Client: The target is the alkaline phosphatase synthesis transcriptional regulatory protein SphR, from Bacillota.

Target sequence: MVEDSFNYPVLKHGKLVIDLKCRRVTIDDKKIDLSTREFNLLYFLVKHPGWVFTYDELYRFVWGEEPVNCKNSVMCCISQVRKKIELNSRYPKYIHTVRDIGYKFELLPGE

Starting nanobody sequence: QVQLVESGGGVVQPGRSLRLSCAASGFKSDSFPMGWYRQAPGKQRELVASISSNGSYTNYADSVKGRFTISRDNSKNTMYLQMNSLKPEDTAVYYCAKFEYYGQVFDIYWGQGTQVTVSS

Backbone model:
């Protein structure tokens, strides 16, 4: 098999690395253990840096279902991802809340 | 087949305004999320502004906040970018983007781009 036929994207933002082929997430080379849903949500956000997605949009895009009473499901999944990738809750570096709207991925300058 | 056609680009002096339009056709829904990206020479494409599926939420890059306004008219499947107080650093190719299903994958489609040049 030619390597370029299986060259899956590796996303890197500072210390955060996502390898889609292996479904592996590392921060500072330390493996982060995510559920399937948590990985898919993180990958979707990181694939579109700066884009603010609403709760309904995230549910539709990641869960693949029509968003009915979905805000808590999205919030819970984001909370779990943050607990695993944000080393200190005092200064979140990757996933940012847009109050009453949804979330975005953005690695700010200096990270 | 989906299509995004940008228009309204041009050459203007600093401090002037331009309005970009993006006409979308062939999309399953007129209300999927849309946005504007730009790419200056030698730089990566960056998100400038985005607008939610129903138009209720807009977001802007810090560099354009207060100067640019994104809007959409879902009855015409058209998105706009009003660019005021243009600066030389706004010089770029501006791309319309809209989300759509490609099979079961929900991802972004791109237009061909329209050039905006701000120079004295």

Consultant: All structures and binding effects here are computed predictions, not measurements.

Client: Good or bad for binding: F99T/Y101L/I108L in the nanobody?

Consultant: F99 rests against the target's F44, H48, W51 and F53, Y101 grazes its R60, and I108 meets its W51. Neither good nor bad, by prediction, so the starting design stays. T99 trades target F44 for F61, L101 also reaches F61, and L108 adds H48. Gains and losses may cancel.

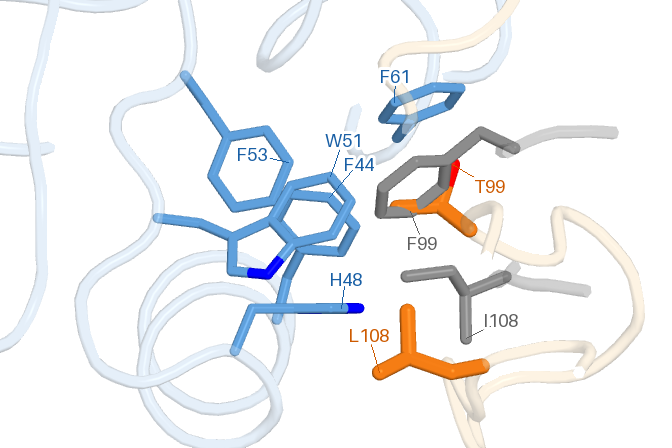
F99T/I108L near target F44, H48, W51, F53 and F61, with old side chains gray, new ones orange and target residues blue. Here and below, any dashes link polar atoms that lie close in one sampled model; a bond that most other predictions lack is treated as absent in the text.

Client: By your best estimate, does P33K/N59Y/F106W strengthen, weaken or preserve binding?

Consultant: P33 sits against the target's W51, E57 and F61, N59 against its V52, and F106 against its F61. It weakens binding greatly, by this estimate, and is dropped. The variant has no reliable placement, so contacts cannot explain the loss, though lysine may suit the largely aromatic surroundings of P33 poorly.

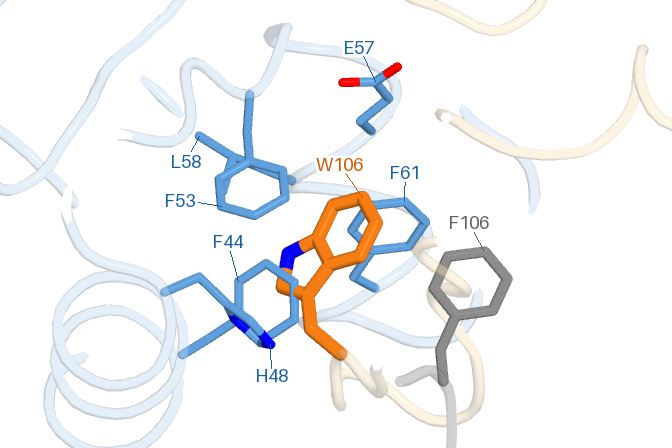
F106W laid onto the earlier pose, near target F44, H48, F53 and F61.

Client: Would F32Q/P33L/D107P strengthen the grip?

Consultant: F32 has no steady partner, P33 meets target W51, E57 and F61, and D107 forms a salt bridge with target K47 and a hydrogen bond with H48. No, the predicted grip is far weaker. The pose is uncertain, but proline cannot replace the aspartate's charge, and removing one proline while adding another could reshape both loops.

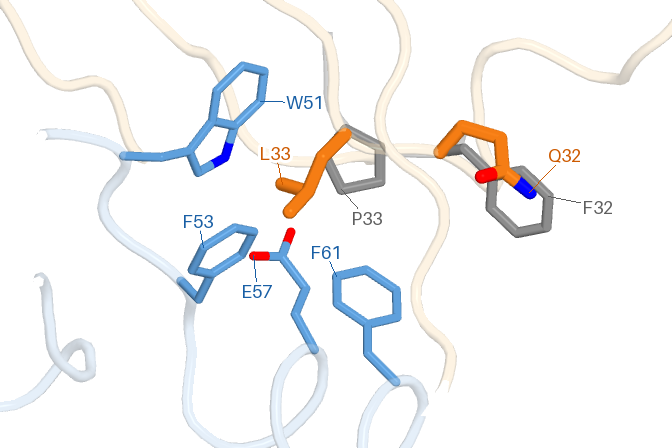
F32Q/P33L laid onto the earlier pose, near target W51, F53, E57 and F61.

Client: True or false: S53F/Y57W binds about as well as the starting design?

Consultant: S53 hydrogen-bonds to target E57 through backbone and side chain, while Y57 lies on target V52, V98 and I101. False; the variant is predicted to bind far worse. No dependable structure emerges. Phenylalanine lacks serine's hydroxyl, and either larger side chain might crowd CDR2 against the target.

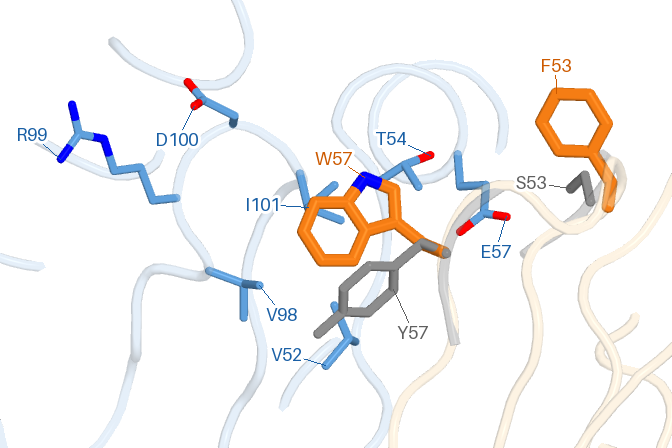
S53F/Y57W laid onto the earlier pose, near target V52, E57, V98 and I101.

Client: What happens to binding with F106L/I108L?

Consultant: F106 touches target F61, and I108 touches target W51. Predicted binding goes up, making this the best design so far. Both leucines keep those partners, while L106 adds target F44 and L108 adds target H48. Their shapes may fit these rings more closely, though neither mutation can be credited alone.

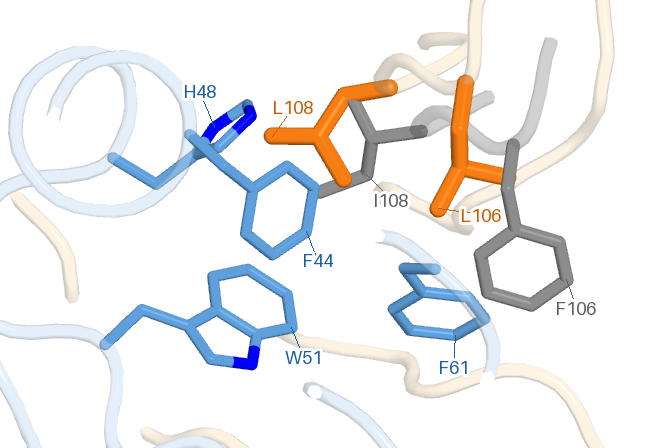
F106L/I108L beside target F44, H48, W51 and F61.

Client: On that design, is F99P/Y101I/L106F harmful or helpful?

Consultant: F99 contacts target F44, H48, W51 and F53, Y101 skims target R60 and F61, and L106 meets F44 and F61. Roughly neutral in the predictions, so it is not kept. P99 contacts target W51, F53 and F61, and binder I101 meets F61. F106 lies against target N40, Y43 and F44, with a backbone hydrogen bond to Y43. Binder S53 loses a hydrogen bond to target E57, perhaps offsetting the gains.

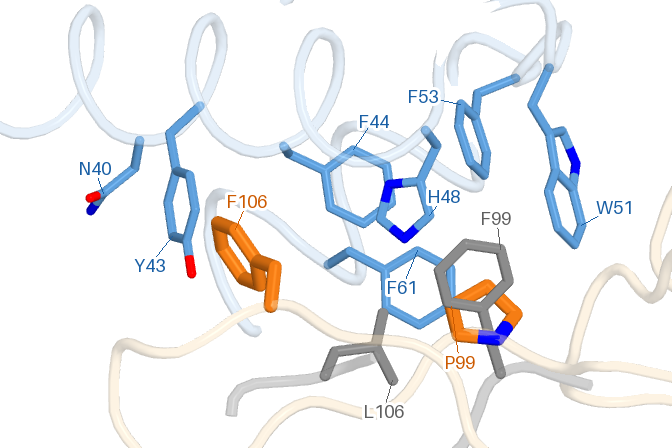
F99P/L106F among target N40, Y43, F44, W51, F53 and F61.

Client: Is M34F/L108Y good or bad for binding?

Consultant: M34 only brushes target W51, while L108 rests on target H48 and W51. Very bad, by prediction. With no trustworthy pose, the cause is a guess: tyrosine may be too bulky for the space leucine fills.

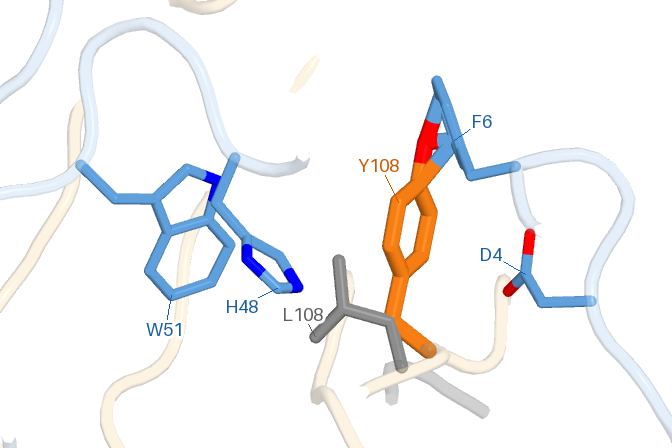
L108Y near target D4, F6, H48 and W51.

Client: Would you estimate that S52T/F99P/L106F strengthens, weakens or preserves binding?

Consultant: S52 grazes target T54 and E57. F99 still meets target F44, H48, W51 and F53, and L106 meets F44 and F61. It strengthens binding, by this estimate, and all three mutations carry forward. T52 settles on target T54, and P99 on target W51 and F61. F106 contacts target N40, Y43 and F44, with a backbone hydrogen bond to H48, while binder Y37 gains a hydrogen bond to W51. Since F99P/L106F is neutral alongside Y101I, threonine's extra methyl plausibly helps, although keeping Y101 could also matter.

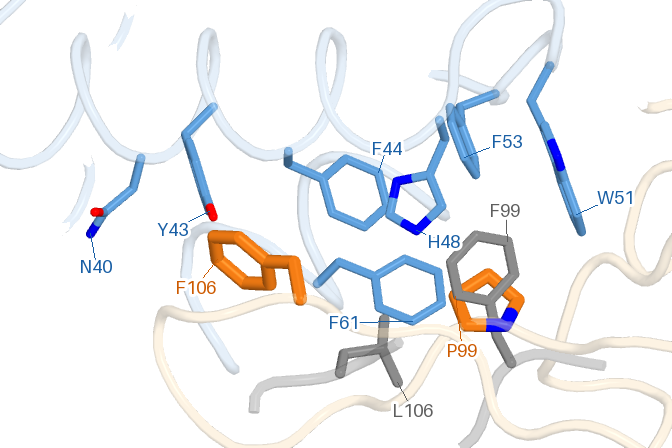
F99P/L106F with target N40, Y43, F44, H48, W51 and F61.

Client: Would adding A97L/Q104N tighten the hold on the target?

Consultant: A97 lightly touches target W51, and Q104 skirts target L20, R23, N40 and Y43. No, the modelled hold is much weaker. L97 now presses on W51, while N104 only grazes L20 and R23. These contacts don't explain so large a loss.

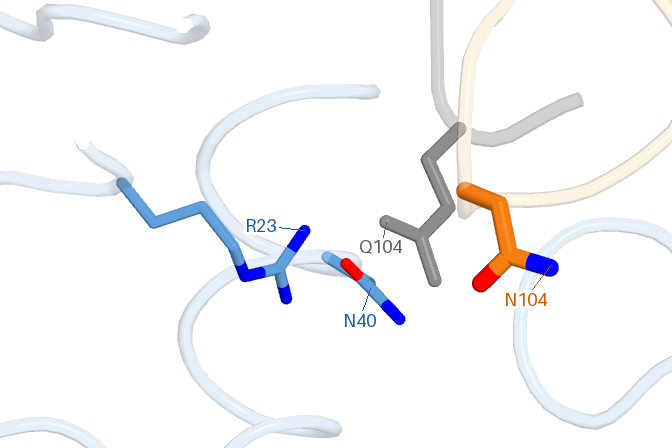
Q104N near target R23 and N40.

Client: Claim: G35K/F106Y and the best design so far bind about equally. True or false?

Consultant: G35 just reaches target W51. F106 lies on target N40, Y43 and F44 and has a backbone hydrogen bond to H48. False; computed binding is far worse. The variant cannot be placed reliably, but a long, charged lysine may not fit where glycine sits beside W51. The tyrosine's share is unknown.

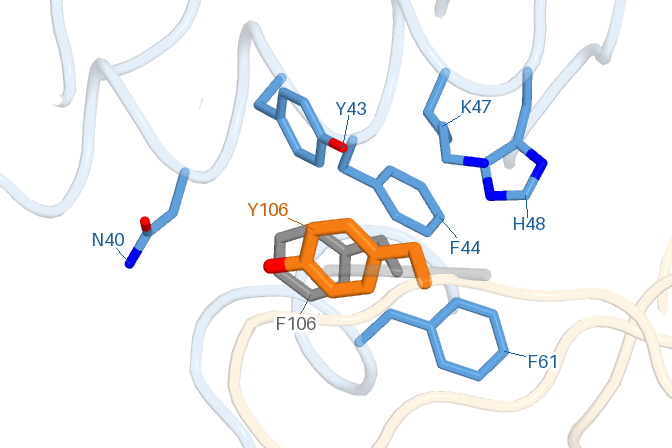
F106Y near target N40, Y43, F44, K47 and H48.

Client: What does M34F/S50L do to binding?

Consultant: M34 brushes target W51, and S50 sits against it. Predicted binding stays put, so neither mutation is kept. F34 and L50 relate to W51 much as before. Binder D107 gains a backbone hydrogen bond to target H48, while N59 loses its hydrogen bond to target G50 and its contact with V52, possibly an even trade. Tolerance of M34F here points to L108Y as the likelier problem in M34F/L108Y.

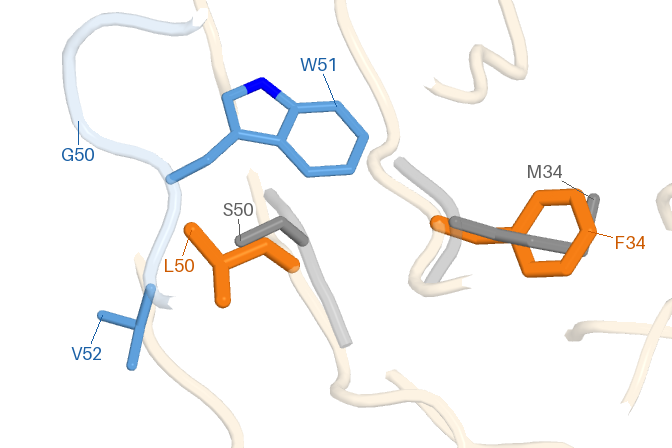
M34F/S50L beside target G50, W51 and V52.

Client: Does P33Y/Y101K harm or help the complex?

Consultant: P33 nestles among target W51, F53, E57 and F61, and Y101 now leans on F61. It is predicted to be very harmful. No clear pose results. Tyrosine may overfill the proline's niche, and lysine may be a poor partner for F61.

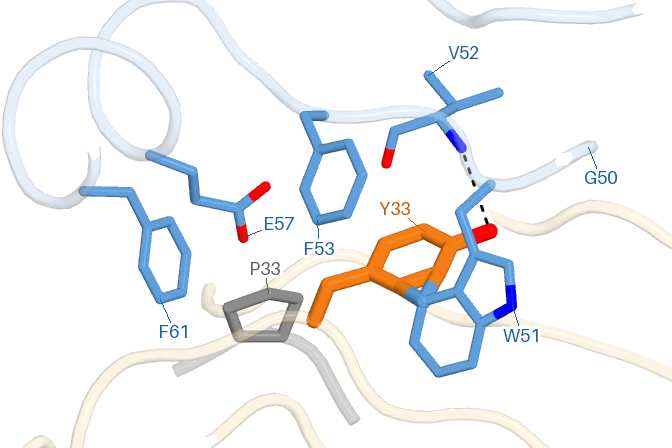
P33Y among target W51, F53, E57 and F61.

Client: Good or bad for binding: S50M/Y101I?

Consultant: S50 contacts target W51, and Y101 contacts target F61. Good, by prediction, and this becomes the best design so far. M50 spans target W51 and V52, although binder N59 loses V52, and binder I101 keeps F61. Flexible methionine may cover this nonpolar patch better than serine, but its effect isn't separated from that of Y101I.

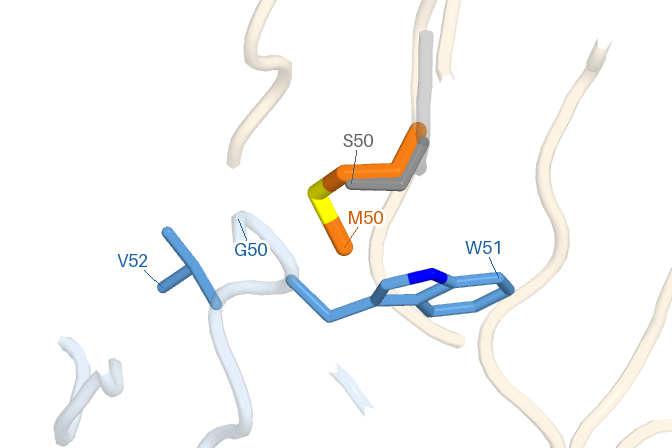
S50M beside target G50, W51 and V52.

Client: What is your estimate for adding G35F/V105M: stronger, weaker or unchanged?

Consultant: G35 grazes target W51, and V105 grazes target Y8 and Y43. Much weaker, by this estimate. The binder shifts, with F35 on target H48 and F53 and M105 on target L20, while binder P33 and Y37 lose W51. Together with G35K/F106Y, this suggests that position 35 must stay small to leave room for the tryptophan.

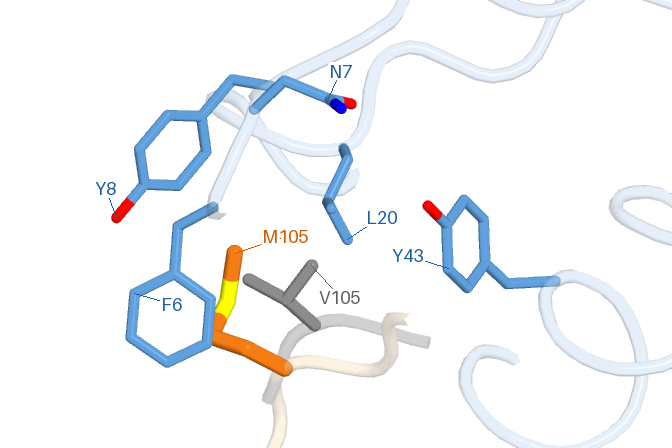
V105M near target Y8, L20 and Y43.

Client: Would S53A/Y57L/D107S improve the grip?

Consultant: S53 hydrogen-bonds to target E57, Y57 covers target V52, V98 and I101, and D107 pairs with target K47 and has a backbone hydrogen bond to H48. No, the expected grip is far weaker. A53 loses the side-chain hydrogen bond, L57 loses V98, and S107 scarcely reaches K47 or H48. Losing the salt bridge is a plausible cause, but all three could contribute.

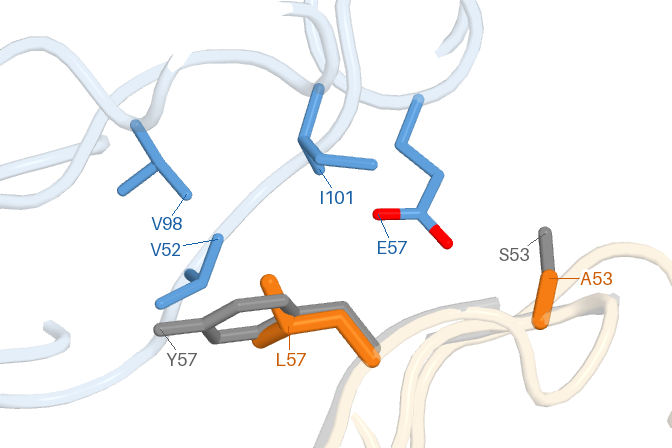
S53A/Y57L beside target V52, E57, V98 and I101.

Client: True or false: F32N/P33A/L108T roughly matches the best design so far?

Consultant: F32 now touches target F61, P33 meets target W51, F53, E57 and F61, and L108 meets target H48 and W51. False; it is predicted to bind far worse. In a shifted pose, N32 has no steady partner, A33 keeps only W51, and T108 merely brushes H48. Smaller or more polar side chains probably leave the aromatic patch poorly covered.

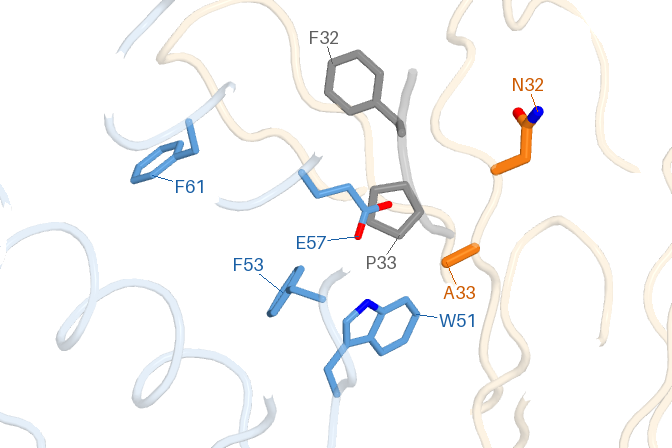
F32N/P33A near target W51, F53, E57 and F61.

Client: What happens to binding in the P33Y/I101L variant?

Consultant: P33 contacts target W51, F53, E57 and F61, and binder I101 contacts F61. Predicted binding falls sharply, with no reliable pose. P33Y is the likelier cause, since leucine at 101 appears in an earlier neutral variant.

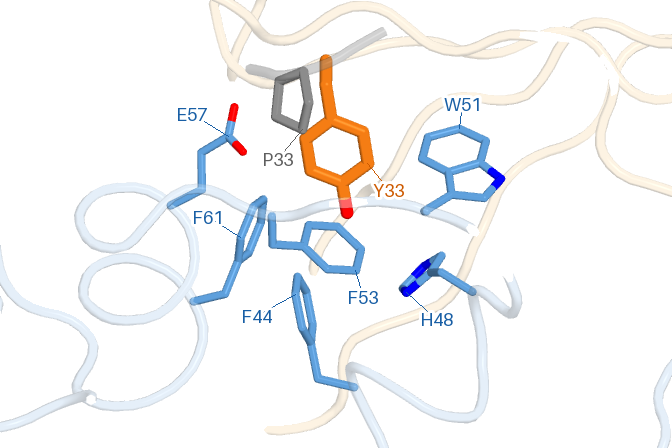
P33Y with target F44, H48, W51, F53, E57 and F61.

Client: Is S53T/Y102A harmful or helpful?

Consultant: S53 touches and hydrogen-bonds to target E57, while Y102 has no steady contact. Neither; it is predicted to be about neutral and is not kept. T53 preserves the E57 interactions, presumably because it retains a hydroxyl, and binder F106 gains a backbone hydrogen bond to target H48. The Y102 ring seems dispensable.

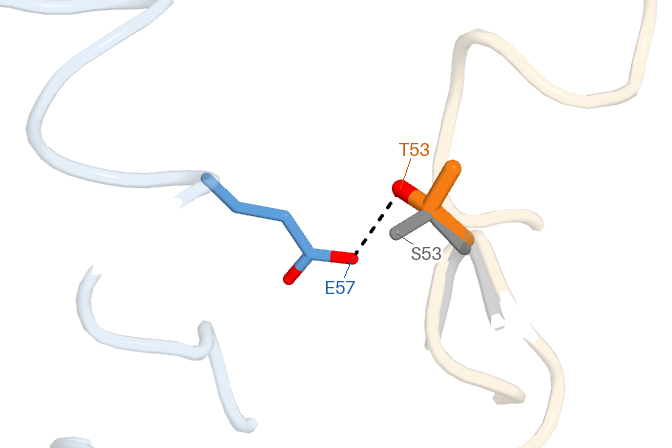
S53T beside target E57.

Client: Good or bad for binding: P33L/S53R/S56A?

Consultant: P33 sits among target W51, F53, E57 and F61, S53 bonds to E57, and S56 skims target T54 and I101. Very bad, by prediction. The pose shifts, L33 meets target V52 instead, and R53 and A56 lack steady partners. Binder Y37 also loses its hydrogen bond to W51. The larger residues at 33 and 53 probably unseat the binder.

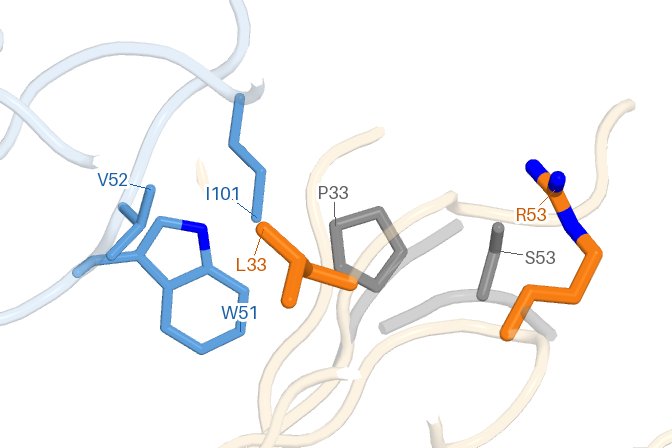
P33L/S53R with the old binder laid onto the new pose, near target W51, V52 and I101.

Client: Which design is best overall?

Consultant: The one carrying S50M/S52T/F99P/Y101I/I108L, with position 106 back to phenylalanine. It is predicted to bind far better than the start, with a confidently modelled interface.

Final sequence: QVQLVESGGGVVQPGRSLRLSCAASGFKSDSFPMGWYRQAPGKQRELVAMITSNGSYTNYADSVKGRFTISRDNSKNTMYLQMNSLKPEDTAVYYCAKPEIYGQVFDLYWGQGTQVTVSS

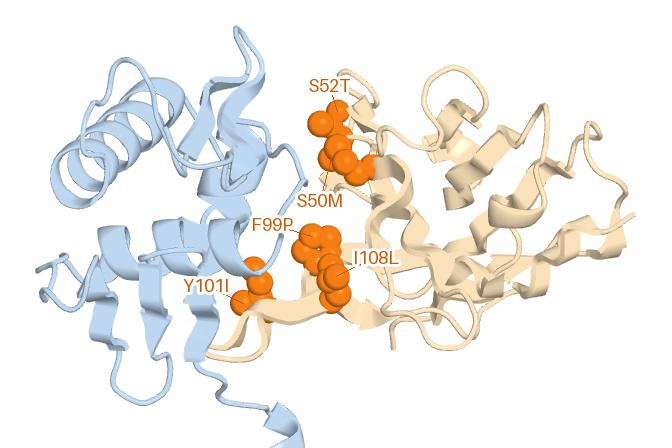
The final complex, with the target pale blue, the binder pale orange and side chains that differ from the start as orange spheres.

Client: What does this target want from a binder?

Consultant: The predictions favor close, largely nonpolar cover of the target's W51 and F61. Binder P33, Y37, L47, M50, P99 and L108 surround W51, while binder F32, P33 and I101 meet F61. Aromatic rings extend the interface, with F106 on target N40, Y43, F44 and K47, and Y57 on target V52, V98 and I101.

They also favor a small hydroxyl residue at 53 for target E57, aspartate at 107 for target K47, and threonine at 52 against target T54. They argue against replacing P33, adding bulk at 35 or 53, removing the charge at 107, or putting tyrosine or threonine at 108, though each warning rests on variants with several mutations.